A methionine, flanked by a proline and a run of small alanines and glycines, marked the middle of the site on the DNA-binding domain-containing protein targeted here, a bacterial member of the methylated-DNA-[protein]-cysteine S-methyltransferase family. The starting design was a helical minibinder of 83 residues. All structures and outcomes here were computed, and no affinity was measured.

Target sequence: MKGTTYGERVVEIARAIPAGRVVTYGDICKAAGGAPMAAQGVSGILGRAYEKGITDIPWHRIVYANGKVWLSEAYAAERLRLYKKEGIALDSKNRIVNFEDIRGF

Starting binder: SSSLVKDFEDSVKAIKEFLKKEGISFDEFVEAFRIYISGERDKYNKLINKKIKELRKKGLSDEEIDDVLYRAGMAAQQELMSR

Modelled complex:
Amino acid sequence: MKGTTYGERVVEIARAIPAGRVVTYGDICKAAGGAPMAAQGVSGILGRAYEKGITDIPWHRIVYANGKVWLSEAYAAERLRLYKKEGIALDSKNRIVNFEDIRGF
Amino acid sequence: SSSLVKDFEDSVKAIKEFLKKEGISFDEFVEAFRIYISGERDKYNKLINKKIKELRKKGLSDEEIDDVLYRAGMAAQQELMSR
Repeated sequence: MKGTTYGERVVEIARAIPAGRVVTYGDICKAAGGAPMAAQGVSGILGRAYEKGITDIPWHRIVYANGKVWLSEAYAAERLRLYKKEGIALDSKNRIVNFEDIRGF
Repeated sequence: SSSLVKDFEDSVKAIKEFLKKEGISFDEFVEAFRIYISGERDKYNKLINKKIKELRKKGLSDEEIDDVLYRAGMAAQQELMSR
């Protein structure tokens, strides 16, 4: 596409996720114009952007299918702090409460 | 615009030619898309992981593999929808 690459669109879309909203990796892929299998590349694209100095990607607003959240021991406390600040709740299985209501950009 | 349509068609031709030269089946990308729309997620994931392994064995970096998945995915979607 003229003007931007898929990877550039992925980064800009991720950076623009509003506070209090969440999306899946597939949601970002679709918004960037990718067919489904391009979703496999979203996390790597964002990771490489971070390595190149883009530090304002709201990682906590990007979740897995059905609102599932991965809580690594290293990052769980910060992620949960941000969710509390943004009014986002998790259930006992680490899924976003009312996921479909707050899903989107 | 007609220039955007031609650019898309050229990119589809280019990725099909690349896959052919590398001995990597384009038809399996089309099958992956068909499996995806059928909802058979485990089968889909298995086939996509196979394609990723094939591309890695050809020496492609993770960034290059991501680009191939994007381009082959667009081409496969167009191919299946045109049938």

In the starting model, the binder's F29 (helix 2), Y44 and I48 (helix 3) and L69 (helix 4) surrounded that methionine, target M37. Binder F33 and Y36 lay against target P36, while helix 4 reached target R9 and R48. This design was the first lead.

Trial 1 made Y36V in helix 2, where the tyrosine rested on target P36. The variant was predicted to bind more weakly and had no reliable pose. Aromatic rings stack well on proline, and valine was probably too short to take over.

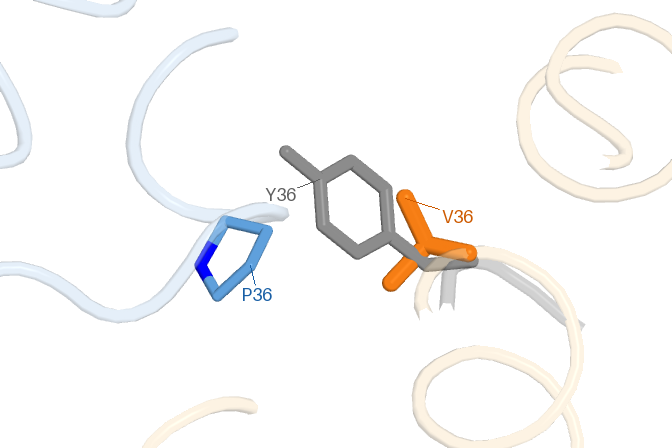
Y36V overlaid on the earlier pose beside target P36, with the old side chain gray, the new one orange and the target blue. Each close-up shows one of several predicted models, with close polar atoms joined by dashes; the text counts only contacts that most of the models share.

Trial 2 combined F29Y, A32K and Y70E. F29 packed against target M37 and A32 grazed it, while Y70, in helix 4, lay on target Y6, G34 and A38 and hydrogen-bonded to R9. Weaker binding was predicted, with the binder's placement uncertain. Losing the Y70 ring or bringing polar groups near the methionine could each have been responsible.

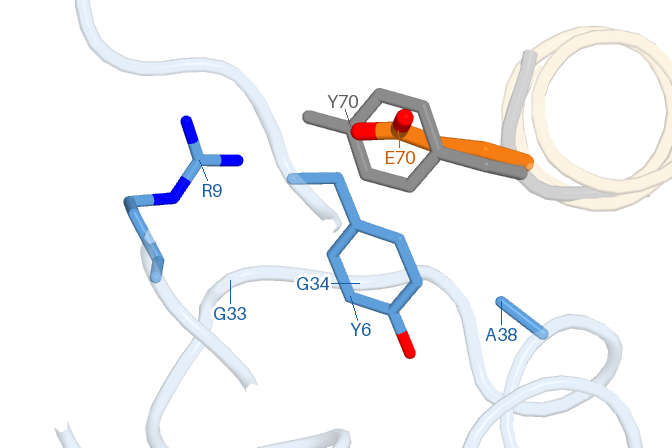
Y70E with target Y6, R9, G33, G34 and A38.

Trial 3 returned to the tyrosine on target P36 with Y36Q. This design was predicted to bind more weakly, and its pose was unresolved. Since neither a small hydrophobe nor a longer polar chain replaced the tyrosine, its flat ring was probably what mattered.

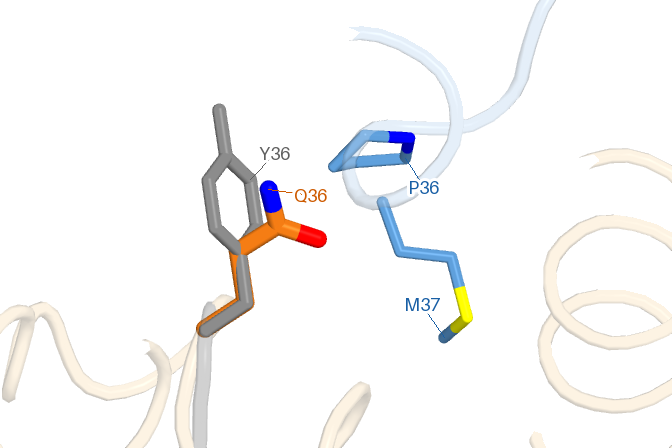
Y36Q overlaid on the earlier pose, with target P36 and M37.

Trial 4 introduced S3N, F29V and A72S. Of the original residues, only F29 made steady contact, with target M37. The result was predicted to bind more weakly and gave no dependable complex. Thinner packing around the methionine was a plausible cause, though the mutations were not separated.

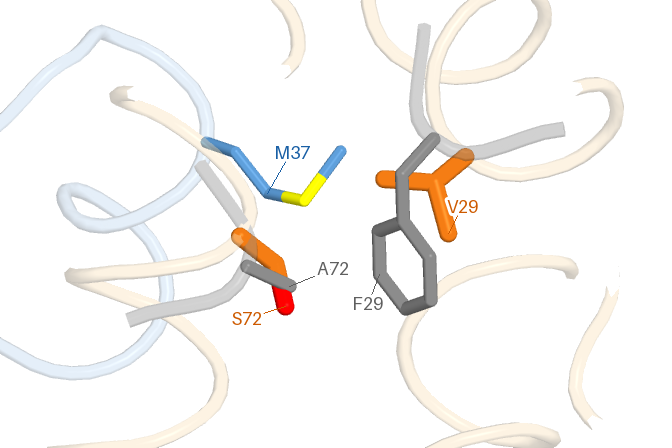
F29V and A72S with target M37.

Trial 5 brought S2F, F33Q and M74Q. S2, in the N-terminal loop, had no regular partner, F33 lay on target P36, and M74 in helix 4 brushed target G33, G34 and A35. This variant was predicted to bind much more tightly and became the current lead. Q74 hydrogen-bonded to the backbone of target A35, Q33 still met P36, and F2 made no steady contact, while binder L69 lost its contact with target M37. An amide suits a stretch where small side chains leave the backbone accessible, so the new bond may have helped, but no single mutation could be credited.

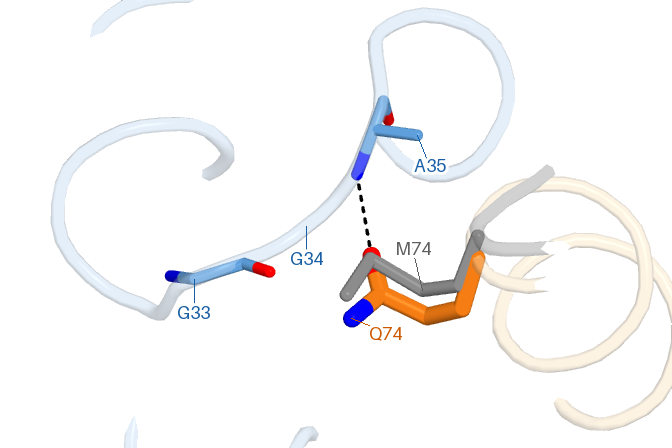
M74Q with target G33, G34 and A35.

Trial 6 applied F29S, Q33F and Y70L to that lead, at residues touching target M37, P36 and the patch around Y6 and R9, respectively. Predicted binding was much weaker, without a trustworthy pose. Serine would cover little of the methionine, leucine could not hydrogen-bond to the arginine, and the reversion at 33 may also have contributed.

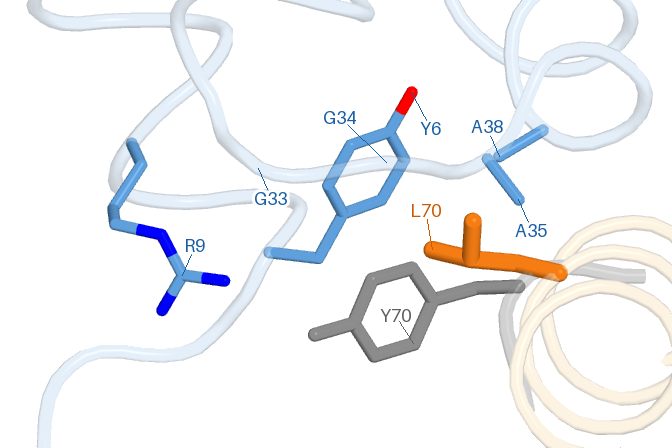
Y70L overlaid on the earlier pose, with target Y6, R9, G33, G34, A35 and A38.

Trial 7 paired Q74L with Q77W in helix 4. Both glutamines met target A35, Q74 through its backbone hydrogen bond and Q77 by packing. The pair was predicted to bind far more weakly, and no clear binding mode emerged. Leucine could not keep the bond, and tryptophan may have been too bulky against this loop.

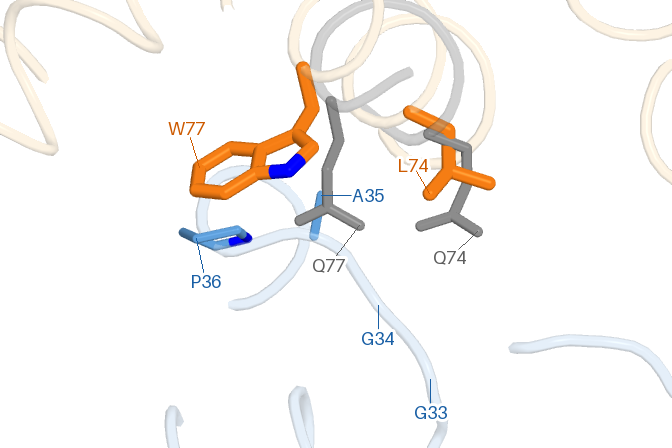
Q74L and Q77W with target G33, G34, A35 and P36.

In trial 8, L4M changed a loop residue with no steady contact, and E63I changed a helix 4 glutamate lying against target R48. The design was predicted to bind much more weakly. I63 still packed against the arginine and M4 had no regular partner, so the contacts alone did not explain the drop. Lost charge attraction to R48 was a reasonable inference.

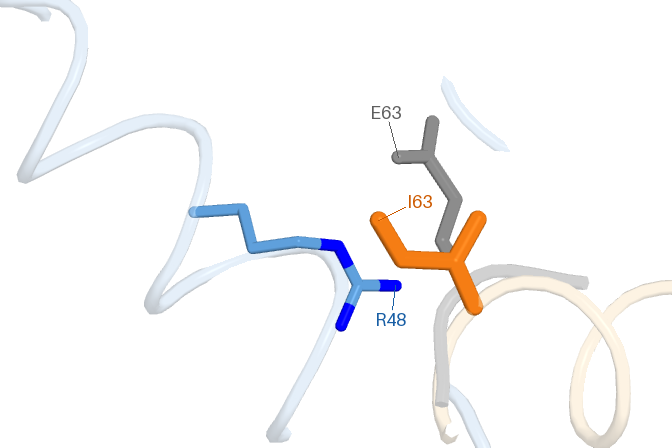
E63I with target R48.

Trial 9 made F29L, I48V and Y70D. F29 and I48 bordered target M37, and Y70 bridged target Y6, R9, G34 and A38. Far weaker binding was predicted, and the pose was unreliable. The smaller hydrophobes may have loosened the fit around the methionine, while aspartate, despite the nearby arginine, offered none of a ring's broad surface.

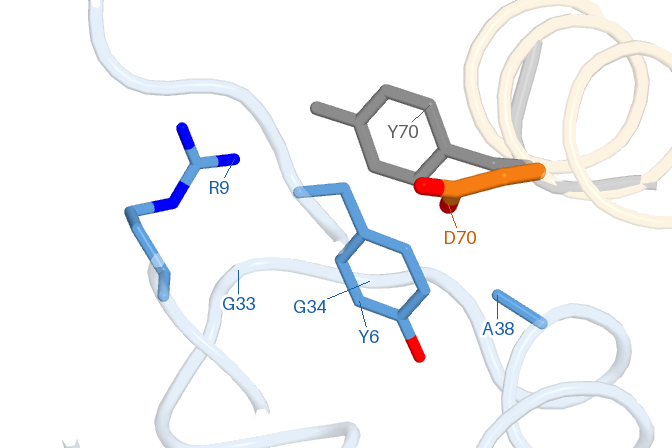
Y70D overlaid on the earlier pose, with target Y6, R9, G33, G34 and A38.

Trial 10 was Y44F alone, in helix 3. The tyrosine packed against target M37 and hydrogen-bonded to its backbone. The mutant was predicted to bind more tightly and took over as the current lead. F44 touched both target P36 and M37, while binder Q33 lost its contact with P36. Without the hydroxyl, the ring apparently settled better on this nonpolar pair. A partly buried hydrogen bond does not always repay the cost of stripping away water.

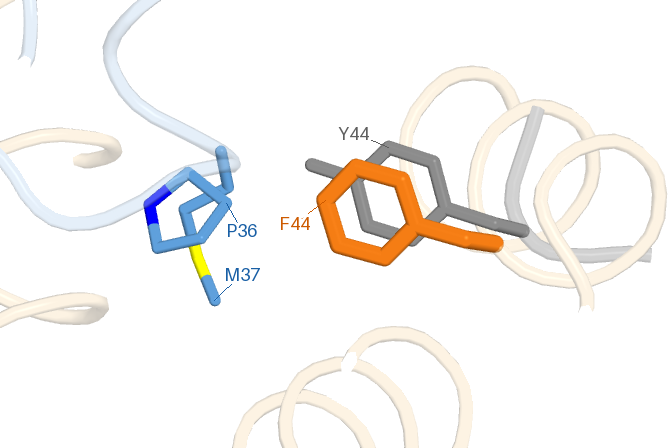
Y44F with target P36 and M37.

Trial 11 altered helix 4 with D62K, D66H and Y70M. D62 skimmed target R48, D66 formed a salt bridge with it and sat against target G41, and Y70 held its patch by target Y6 and R9. The variant was predicted to bind much more weakly and could not be placed with confidence. Removing acids beside an arginine was probably costly, as was giving up the tyrosine, but their shares were unknown.

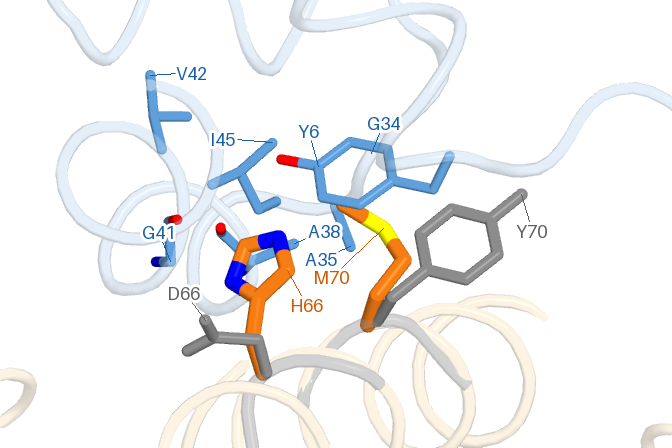
Y70M and D66H overlaid on the earlier pose, with target Y6, G34, A35, A38, G41, V42 and I45.

Trial 12 combined R71A and Q77E, also in helix 4. R71 had no steady partner, and Q77 rested on target A35. Predicted to bind more tightly, this design became the current lead. E77 kept the packing on A35, although binder Q74 lost its hydrogen bond there, so the contacts did not account for the gain. Both mutations made the binder more negative, which may have suited a site bordered by arginines.

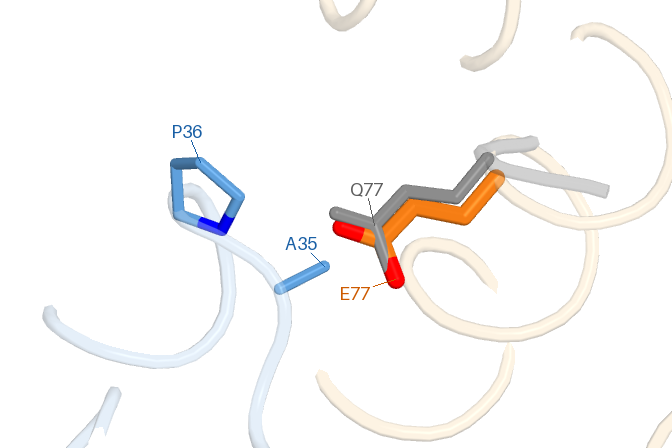
Q77E with target A35 and P36.

Trial 13 made A32D in helix 2, where the alanine only just reached target M37. This single change was predicted to make the design bind far more weakly, leaving no settled pose. Aspartate probably put a poorly solvated charge into the hydrophobic cluster around the methionine. A position with so little contact could evidently still be tightly constrained.

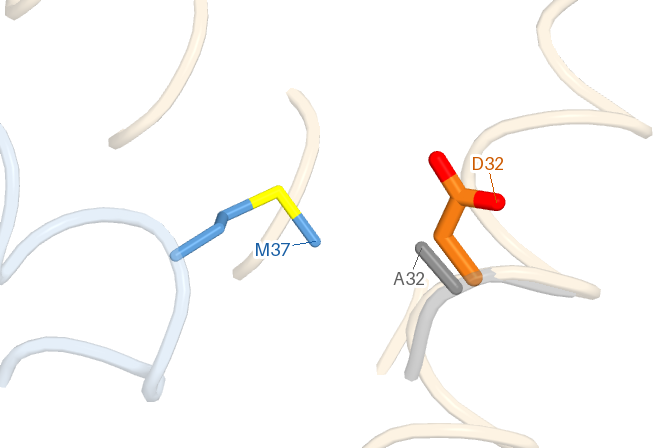
A32D overlaid on the earlier pose, with target M37.

Trial 14 tested N49K in helix 3, at an asparagine that grazed target Q40. Predicted binding was about the same, and the mutation was not kept. K49 made no steady contact, consistent with a position on the rim that contributed little.

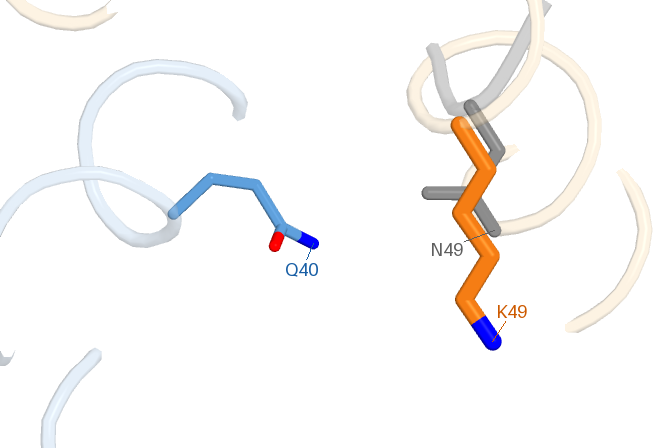
N49K with target Q40.

Trial 15 joined E63K to L69N, replacing residues that lay against target R48 and Q40, respectively. The variant was predicted to bind much more weakly, with no reliable geometry. Lysine would be expected to repel the arginine, and asparagine may have weakened both the local packing and helix 4 itself.

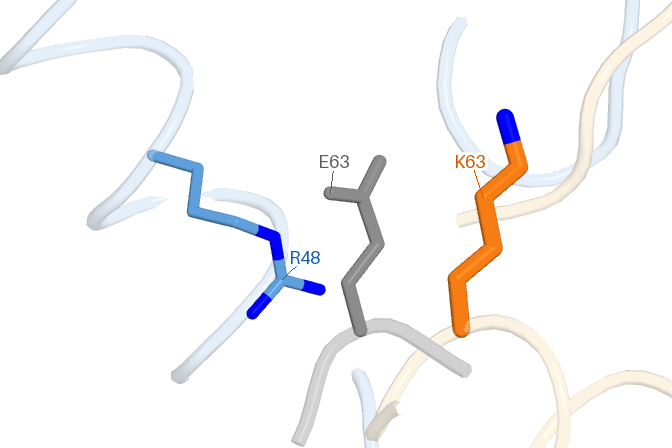
E63K overlaid on the earlier pose, with target R48.

Trial 16 made F29E, E63K and Q74L. F29 contacted target M37, E63 met target R48, and Q74 by now only brushed target G33 to A35. The prediction was for much weaker binding and an uncertain pose. A charge beside the methionine and a reversed charge beside the arginine were both likely liabilities.

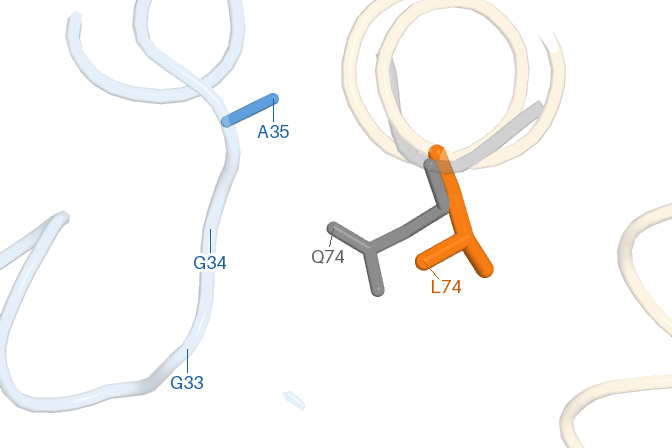
Q74L overlaid on the earlier pose, with target G33, G34 and A35.

Trial 17 introduced F44W, E63R and D66E. F44 covered target P36 and M37, both acids met target R48, and D66 also touched target G41. This design was predicted to bind far more weakly and lacked a convincing pose. Arginine at 63 probably opposed the target's charge, while the larger side chains at 44 and 66 may have crowded a close fit.

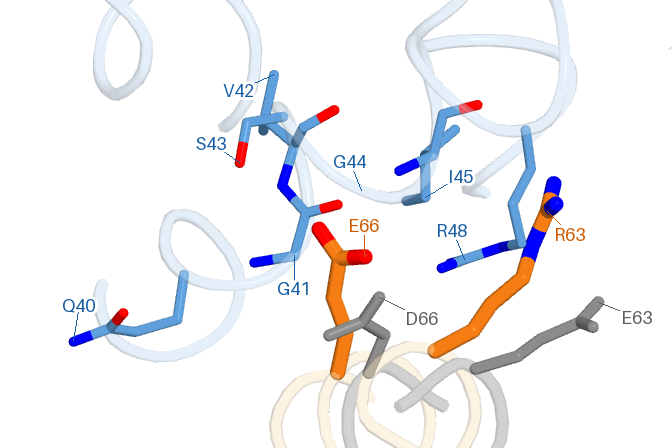
D66E and E63R overlaid on the earlier pose, with target Q40 through I45 and R48.

Trial 18 made K6S near the binder's N terminus, where the lysine of the current lead touched target G3 and hydrogen-bonded to its backbone. The variant was predicted to bind about as tightly, and the lead stayed as it was. S6 had no steady contact, suggesting that this peripheral bond was worth little.

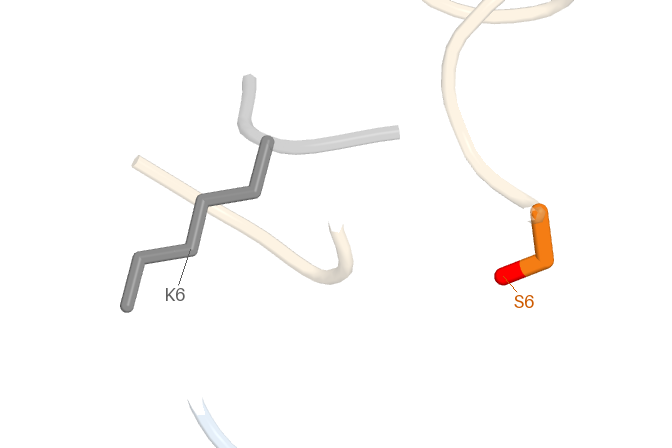
K6S with the old binder overlaid on the new pose and no target residue near enough to draw.

Trial 19 combined K6N, D66N and A72F. K6 met target G3, D66 lay on target G41 and paired with R48, and A72 lightly touched target M37. Much weaker binding was predicted, with the placement unresolved. Because position 6 had tolerated serine, the likelier causes were the neutralized salt bridge and a bulky ring forced in near the methionine.

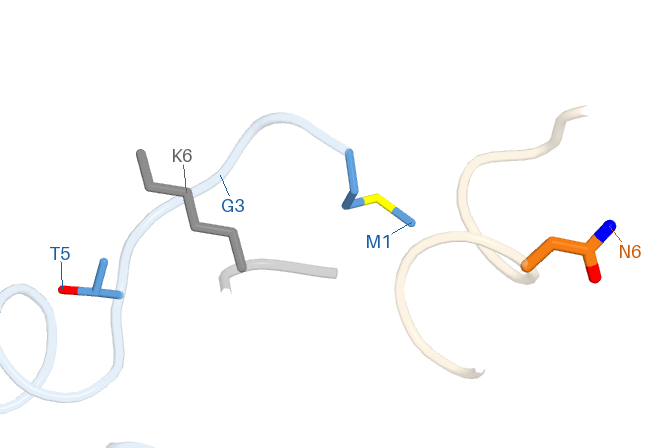
K6N overlaid on the earlier pose, with target M1, G3 and T5.

The best design overall came from trial 12 and carried S2F, F33Q, Y44F, R71A, M74Q and Q77E. It was predicted to bind much more tightly than the start, with a confidently modelled interface.

Final binder: SFSLVKDFEDSVKAIKEFLKKEGISFDEFVEAQRIYISGERDKFNKLINKKIKELRKKGLSDEEIDDVLYAAGQAAEQELMSR

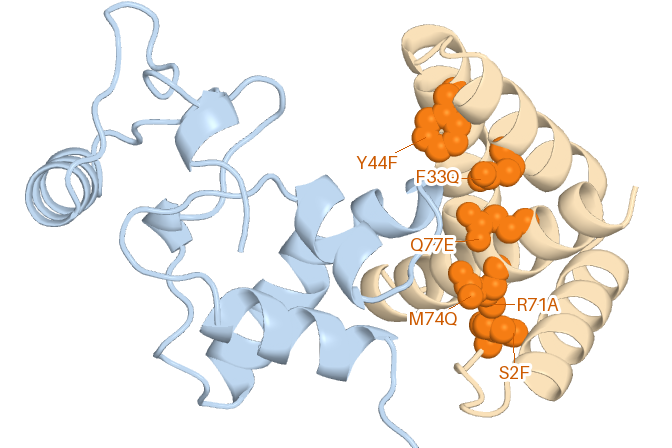
The final complex, with the target pale blue, the binder pale orange and side chains that differ from the start as orange spheres.

For this target, the predictions favored a nonpolar cradle around its P36 and M37, built from binder F29, Y36, F44 and I48, with I52 and L69 alongside on target Q40. Single mutations gave the clearest guidance: a ring at 36, phenylalanine over tyrosine at 44, and alanine over aspartate at 32. On helix 4, the favored designs kept E63 and D66 facing target R48, and Y70 packed against target Y6, G34 and A38 while bonding to R9. They also had polar Q74 and E77 beside the target's G33 to A35 loop, and a more negative overall charge, although all these helix 4 preferences rested on combined mutations. Binder positions 6 and 49 each tolerated a substitution. The changes to avoid, by these predictions, were charge or lost packing around the target's methionine, removal of the rings at binder 29, 36 and 70, large hydrophobes against the glycine-rich loop, and neutral or positive replacements for the acids facing target R48.